# Substitutions in a nanobody designed against a phage tail assembly chaperone

The target is a phage tail assembly chaperone from Acinetobacter tandoii.

Target sequence: MNTANAIALPNLASLFLAAADNREIETHEIEGLGKVGIKKLSIAARDEWVASEKHSTICLLQNAVCDPDTGSLVLKEIELERLKELPTTIVDSLIEKIFKHNGMKTVKDLREEQQSEELKNSKADQS

Starting nanobody, numbered sequentially rather than by an antibody scheme: QVQLVESGGGSVQPGGSLRLSCVVSGYTSSIKTVGWFRQVPGKGLEWVSGIVRNLGYVYYADSVKGRFTISQDNAKNTVYLQMNSLKPEDTAMYYCAAAKEYPYGGSDYDYWGKGTQVTVSS

The predicted pose of the binder on its target:
Amino acid sequence: MNTANAIALPNLASLFLAAADNREIETHEIEGLGKVGIKKLSIAARDEWVASEKHSTICLLQNAVCDPDTGSLVLKEIELERLKELPTTIVDSLIEKIFKHNGMKTVKDLREEQQSEELKNSKADQS
Amino acid sequence: QVQLVESGGGSVQPGGSLRLSCVVSGYTSSIKTVGWFRQVPGKGLEWVSGIVRNLGYVYYADSVKGRFTISQDNAKNTVYLQMNSLKPEDTAMYYCAAAKEYPYGGSDYDYWGKGTQVTVSS
Repeated sequence: MNTANAIALPNLASLFLAAADNREIETHEIEGLGKVGIKKLSIAARDEWVASEKHSTICLLQNAVCDPDTGSLVLKEIELERLKELPTTIVDSLIEKIFKHNGMKTVKDLREEQQSEELKNSKADQS
Repeated sequence: QVQLVESGGGSVQPGGSLRLSCVVSGYTSSIKTVGWFRQVPGKGLEWVSGIVRNLGYVYYADSVKGRFTISQDNAKNTVYLQMNSLKPEDTAMYYCAAAKEYPYGGSDYDYWGKGTQVTVSS
């Protein structure tokens, strides 16, 4: 028996680990910053955000803003007090991208979805 | 000094509807998020819904999704909660809260209203 040369086939568990390690990144050009990555939030990051008692904005930034090439969450290396000094226009832009990348819906999005569904149902009733 | 005033509470039969209003006054330009919370006496505070005023994003707790709709009229500095298909378990004191940040359902809210009672009984 040669266990040192065994070739492991992918299994379902390893596919879940790969999905966790390779969360989708969108790259955005941000005025004044250059290229910035926005990473899908993990379950742990979402739970941290949901439970946050302070600094919920920085919680989102630190768990989503990344190096677009490596996926490293680069804002986790910056102390809280320095992150508080970021311009609000930059912060609001990044938050919007985080929300959109994570599938959050606006009032406008929901109205458009409702209108599309109503049109489809009305046309079906006529047929 | 931000102030929040809820209204629209009352008594309704199961299956009925109510519309809650939250009027936000004071330094409203700093407010990013408005949320609705509810509390049954003797129970903890439960997050219900939230809206990001400047970006338009809306969120709902699973227990109310599909039945409740949050909206806003920025000209009136008012956030609404339309509550349809009400159930006895929706009976609670409803609070609106405002944040200068982007909380989801946590306690990172800076300002709180005094609440409006909703009672759903058969």

All structures and outcomes described here are computed predictions, not measurements.

## Trial 1: E to F at position 101

With E to F at position 101, in CDR3, binding is expected to fall sharply relative to the parent sequence, the best design so far. The binder's E101 rests against target H55 and T57 and hydrogen-bonds to T57 and to the backbone of S56 and T57. The variant cannot be placed reliably on the target. Phenylalanine has no polar side-chain atoms, so it probably leaves these partners unsatisfied.

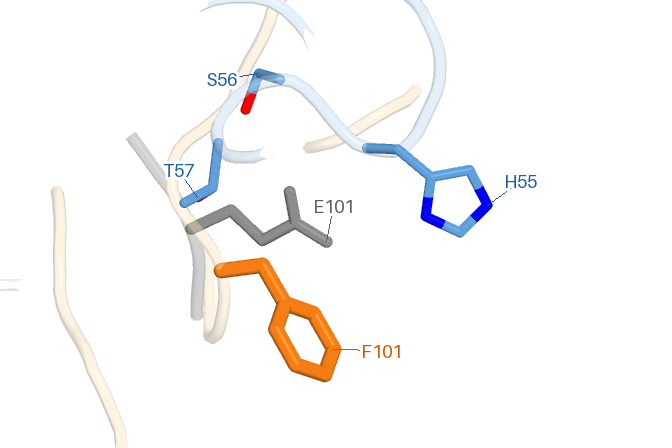
E to F at position 101, overlaid on the parent's pose near target H55, S56 and T57, with the old side chain gray, the new one orange and target residues blue. Only one of the repeated predictions is pictured each time, with dashes for its possible hydrogen bonds; only those that persist from model to model count as bonds in the text.

## Trial 2: G to L at position 56

Per the model, G to L at position 56, in CDR2, severely impairs recognition of the target. The binder's G56 forms a main-chain hydrogen bond with target V107, whereas the leucine variant has no dependable binding mode. Glycine allows close approach and unusual backbone angles, and leucine may deny the loop either one.

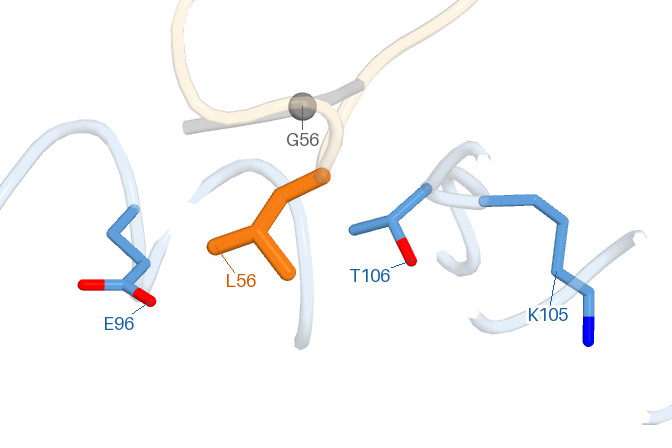
G to L at position 56, overlaid on the parent's pose near target E96, K105 and T106.

## Trial 3: E to G at position 101, Y to W at position 102 and D to F at position 108

The binder bearing these three CDR3 substitutions is predicted to hold the target far less well than the parent sequence. Besides E101, it gives up Y102, which reaches target W49, T57, D92, I95 and F99, and D108, which lies along target E53, K54 and S56 and hydrogen-bonds to H55 and S56. No credible complex emerges. Each replacement removes or reshapes a polar group, so none can be singled out.

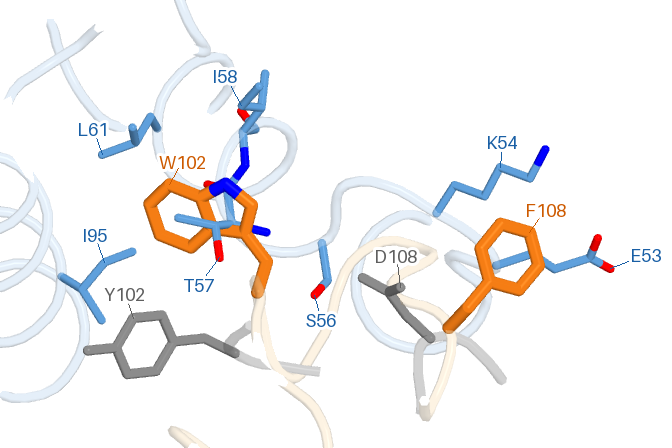
Y to W at position 102 and D to F at position 108, overlaid on the parent's pose near target E53, K54, S56, T57, I58, L61 and I95.

## Trial 4: S to R at position 107

The variant with S to R at position 107, in CDR3, is predicted to bind better, and it becomes the parent sequence. The serine sits against target E53, while the arginine only grazes S52 and E53. These contacts do not explain the gain, although a positive charge near the acidic E53 may help.

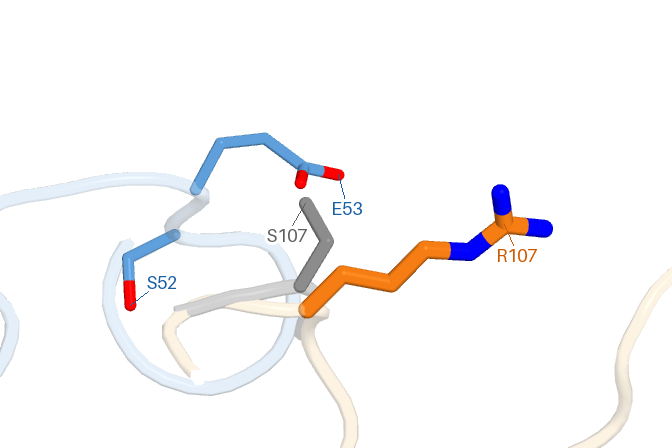
S to R at position 107, shown with target S52 and E53.

## Trial 5: Y to G at position 102

The computed outcome of Y to G at position 102 is a large loss of binding. The binder's Y102 lies against target T57, I95 and F99, hydrogen-bonds to D92, and uses its backbone to bond with W49, S56 and T57. With glycine, the position of the nanobody becomes uncertain. Glycine retains the backbone groups, so the side chain probably matters both for filling this site and for holding the loop in shape.

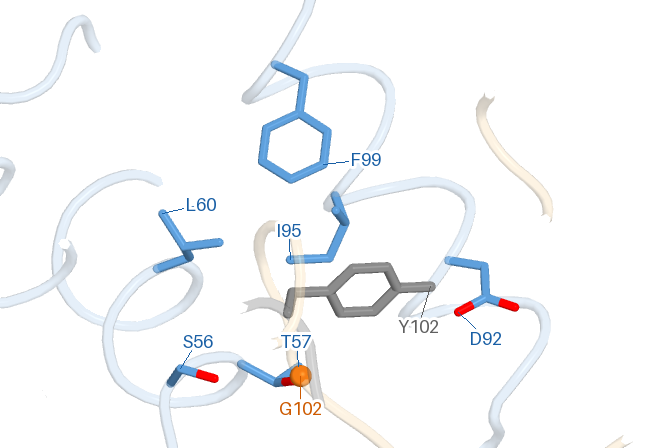
Y to G at position 102, overlaid on the parent's pose near target S56, T57, L60, D92, I95 and F99.

## Trial 6: K to Y at position 32, G to K at position 105 and D to K at position 108

Once these substitutions are combined, binding is expected to drop far below that of the parent sequence. In CDR1, the salt bridge from K32 to target D92 gives way to glancing tyrosine contacts with T88 and D92. In CDR3, G105 brushes target V50, but its replacement finds no consistent partner. The lysine at 108 keeps contact with target E53 and loses the aspartate's hydrogen bonds to H55 and S56.

Elsewhere, the binder's Y59 leaves target W49, and its Y102 and G106 lose backbone bonds to T57 and V50, respectively. New contacts from binder N54, L55 and E101 to target D92, I95 and S56 apparently do not compensate. The loss cannot be assigned to any one substitution.

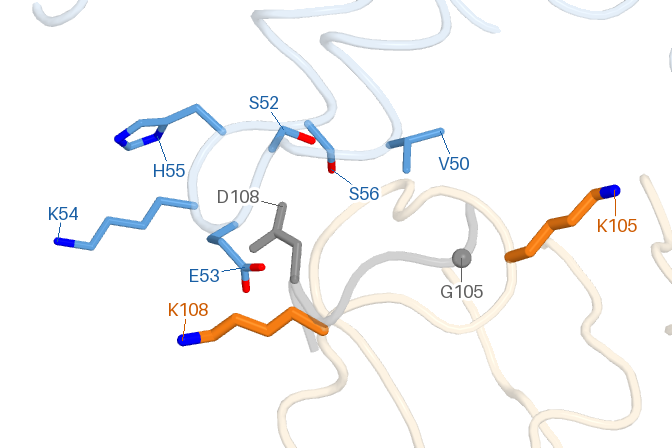
D to K at position 108 and G to K at position 105, shown with target V50, S52, E53, K54, H55 and S56.

## Trial 7: Y to F at position 104

Per the model, Y to F at position 104, in CDR3, leaves recognition essentially intact, and the parent sequence is retained. Either ring rests on target W49 and V50, although the binder's Y59 loses contact with W49 in the variant. The hydroxyl at 104 therefore seems dispensable.

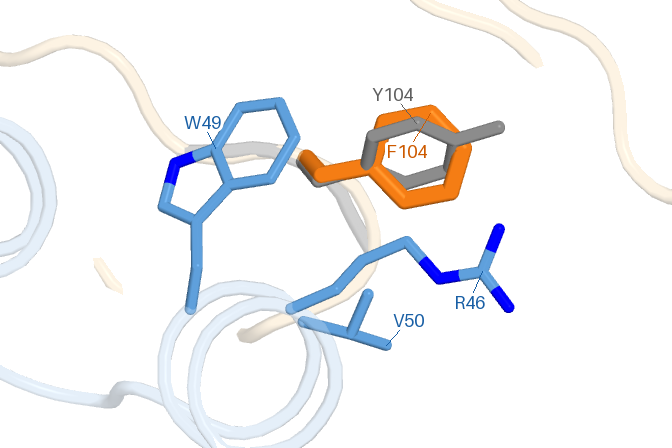
Y to F at position 104, shown with target R46, W49 and V50.

## Trial 8: Y to K at position 102

The binder bearing Y to K at position 102 is predicted to attach much more weakly than the parent sequence. Lysine could in principle pair with target D92, the tyrosine's hydrogen-bond partner, yet the model finds no convincing placement. As with glycine, the likely deficit is the broad ring that fits against target T57, I95 and F99.

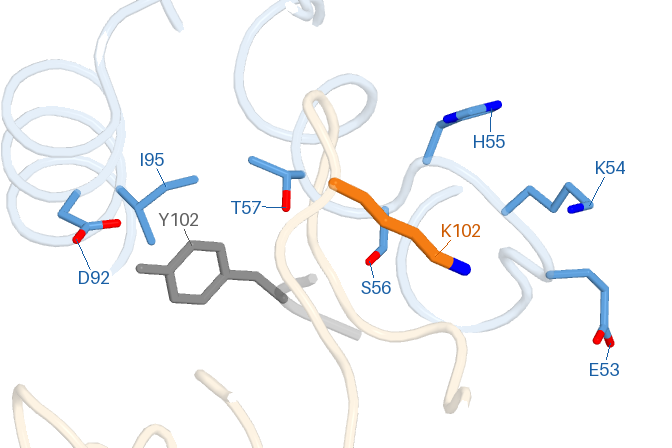
Y to K at position 102, overlaid on the parent's pose near target E53, K54, H55, S56, T57, D92 and I95.

## Trial 9: K to R at position 32, Y to F at position 57 and Y to F at position 59

Together, these conservative substitutions improve predicted binding, and all three are carried forward. The binder's R32 preserves the salt bridge to target D92. In CDR2, F57 keeps the tyrosine's contacts with target F99, M104, K105 and T106 and adds E96 and K100. The ring at 59 shifts from target W49 to F99 and M104.

Removing the hydroxyls may let the rings settle more closely against nonpolar surfaces, including the aliphatic parts of charged side chains. The trial does not reveal which substitution supplies the gain.

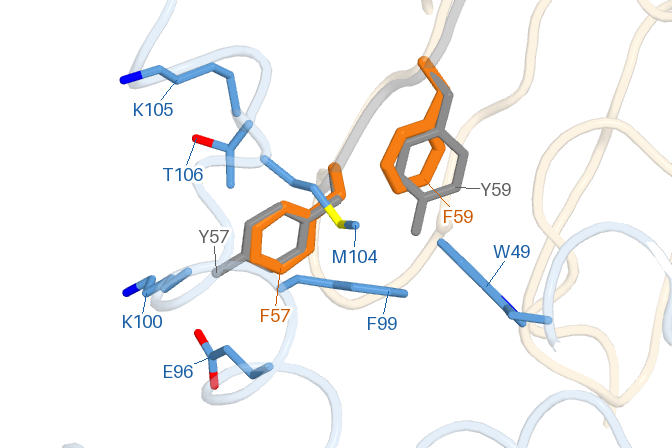
Y to F at positions 57 and 59, shown with target W49, E96, F99, K100, M104, K105 and T106.

## Trial 10: A to S at position 99 and D to N at position 108

The predicted outcome of this CDR3 pair is a gain in binding, and the variant becomes the parent sequence. Neither alanine nor serine at binder position 99 touches the target consistently. At 108, asparagine keeps the hydrogen bonds to target S56 and exchanges the bond to the H55 backbone for bonds to the backbone of E53 and K54. The binder's R107 now forms a salt bridge with target E53, and its L55 reaches I95.

Unlike aspartate, asparagine can donate hydrogen bonds from its side chain and carries no negative charge to repel E53. This is a plausible explanation, but an indirect effect of the serine cannot be excluded.

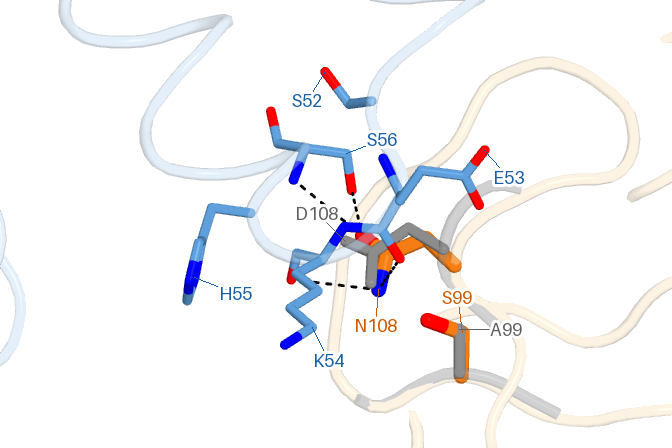
D to N at position 108 and A to S at position 99, shown with target S52, E53, K54, H55 and S56.

## Trial 11: Y to D at position 104

With Y to D at position 104, binding is expected to decrease greatly relative to the parent sequence. The aspartate still touches target W49 and V50 and even gains a salt bridge with R46. However, the binder's F59 loses a contact with W49, which it makes in the current parent, and N108 loses its contact with K54 and its bond to the E53 backbone. Since phenylalanine is tolerated at 104, the site appears to value a nonpolar ring above a charge pair.

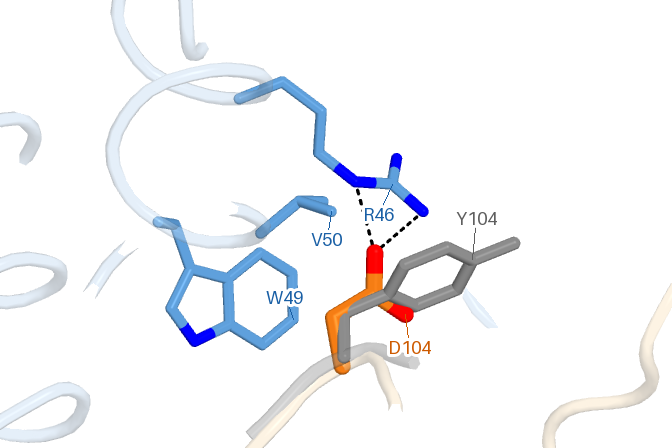
Y to D at position 104, shown with target R46, W49 and V50.

## Trial 12: Y to K at position 102, Y to S at position 104 and R to P at position 107

Per the model, these substitutions strongly impair recognition, leaving no well-defined complex. They remove the binder's Y102 ring, the Y104 ring on target W49 and V50, and the R107 side chain that contacts A51 and pairs with E53. Lysine at 102 is already very unfavorable alone in trial 8, so the effects of serine and proline remain unresolved.

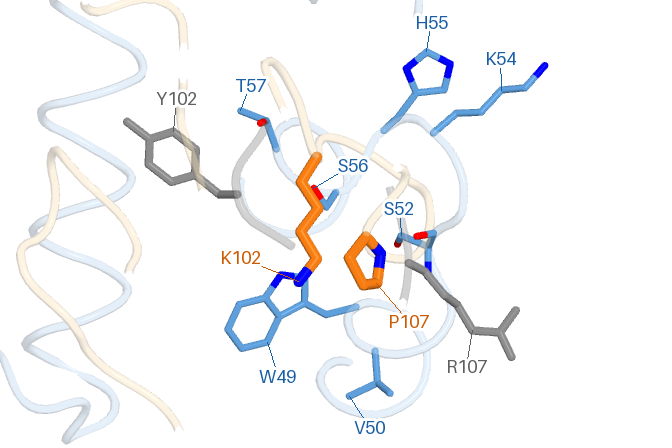
Y to K at position 102 and R to P at position 107, overlaid on the parent's pose near target W49, V50, S52, K54, H55, S56 and T57.

## Trial 13: E to Q at position 101 and Y to M at position 102

The binder bearing this pair is predicted to bind far worse than the parent sequence, and its orientation on the target is unresolved. Glutamine keeps the size of E101 but changes the charge and hydrogen-bonding pattern offered to target S56 and T57. Methionine is hydrophobic but lacks both the flat ring of Y102 and a hydroxyl for target D92. Either change, or both, may be responsible.

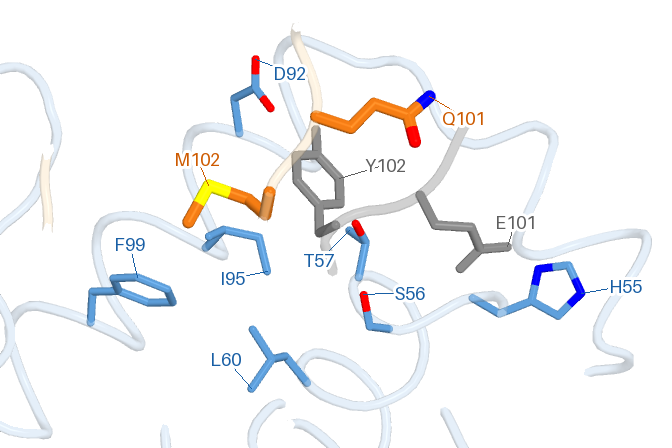
Y to M at position 102 and E to Q at position 101, shown with target H55, S56, T57, L60, D92, I95 and F99.

## Trial 14: L to I at position 55 and Y to A at position 102

This variant is also predicted to bind much worse, with no trustworthy pose. The binder's L55, in CDR2, lies against target I95 and E96, and isoleucine alters its branching. Alanine strips away the Y102 ring. Given the result with glycine at 102, that truncation could suffice to explain the loss, leaving isoleucine unjudged.

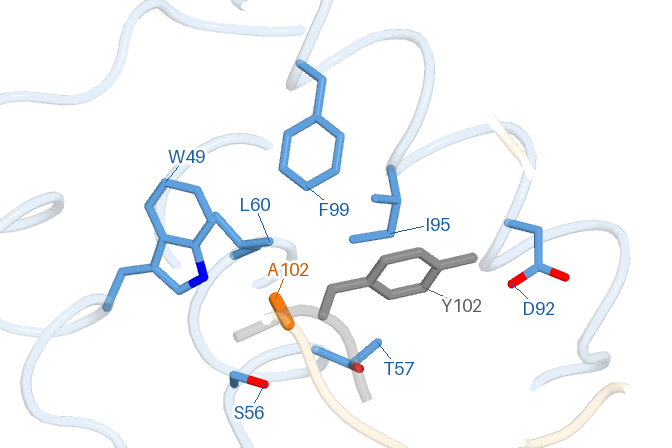
Y to A at position 102, overlaid on the parent's pose near target W49, S56, T57, L60, D92, I95 and F99.

## Trial 15: F to L at position 57

The computed outcome of F to L at position 57 is a large loss of binding. Leucine retains target F99, K105 and T106 but no longer reaches E96, K100 or M104. The binder's L55 also loses target I95, while its Y60 gains a contact with L110. Hydrophobicity alone seems insufficient here, probably because only a ring is broad enough to span the surface.

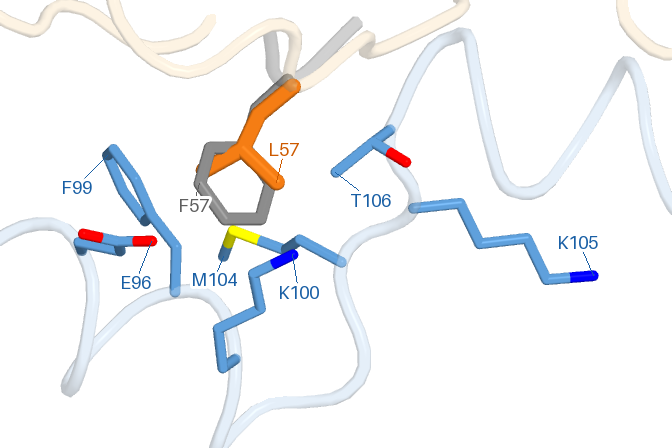
F to L at position 57, shown with target E96, F99, K100, M104, K105 and T106.

## The resulting design and what the target favors

The best design is that of trial 10, which is predicted to bind far better than the starting nanobody and has a confidently modelled interface. It carries K to R at position 32, Y to F at positions 57 and 59, A to S at position 99, S to R at position 107 and D to N at position 108.

Final sequence: QVQLVESGGGSVQPGGSLRLSCVVSGYTSSIRTVGWFRQVPGKGLEWVSGIVRNLGFVFYADSVKGRFTISQDNAKNTVYLQMNSLKPEDTAMYYCAASKEYPYGGRNYDYWGKGTQVTVSS

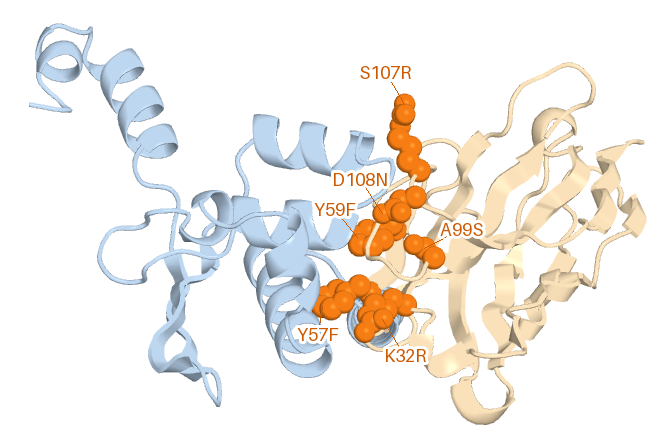
The whole final complex, with the target pale blue, the binder pale orange and the side chains that differ from the start as orange spheres.

In CDR3, the predictions favor tyrosine at 102, against target T57, I95 and F99 and bonded to D92, with glutamate at 101 beside the S56 and T57 backbone. Position 104 accepts tyrosine or phenylalanine over target W49 and V50. Arginine at 107 and asparagine at 108 suit the target loop around E53, although the asparagine is supported only together with serine at 99.

In CDR2, the predictions favor glycine at 56, which joins the binder's V58 in backbone pairing with target V107 and K105, and an aromatic ring at 57 across target F99 and its neighbors. Phenylalanine at 57 and 59 and arginine at 32, the CDR1 partner of target D92, are favored as a set.

The predictions argue against removing the ring at 57 or 102, placing leucine at 56 or phenylalanine at 101, and trading the ring at 104 for an acidic side chain, even one that gains a salt bridge.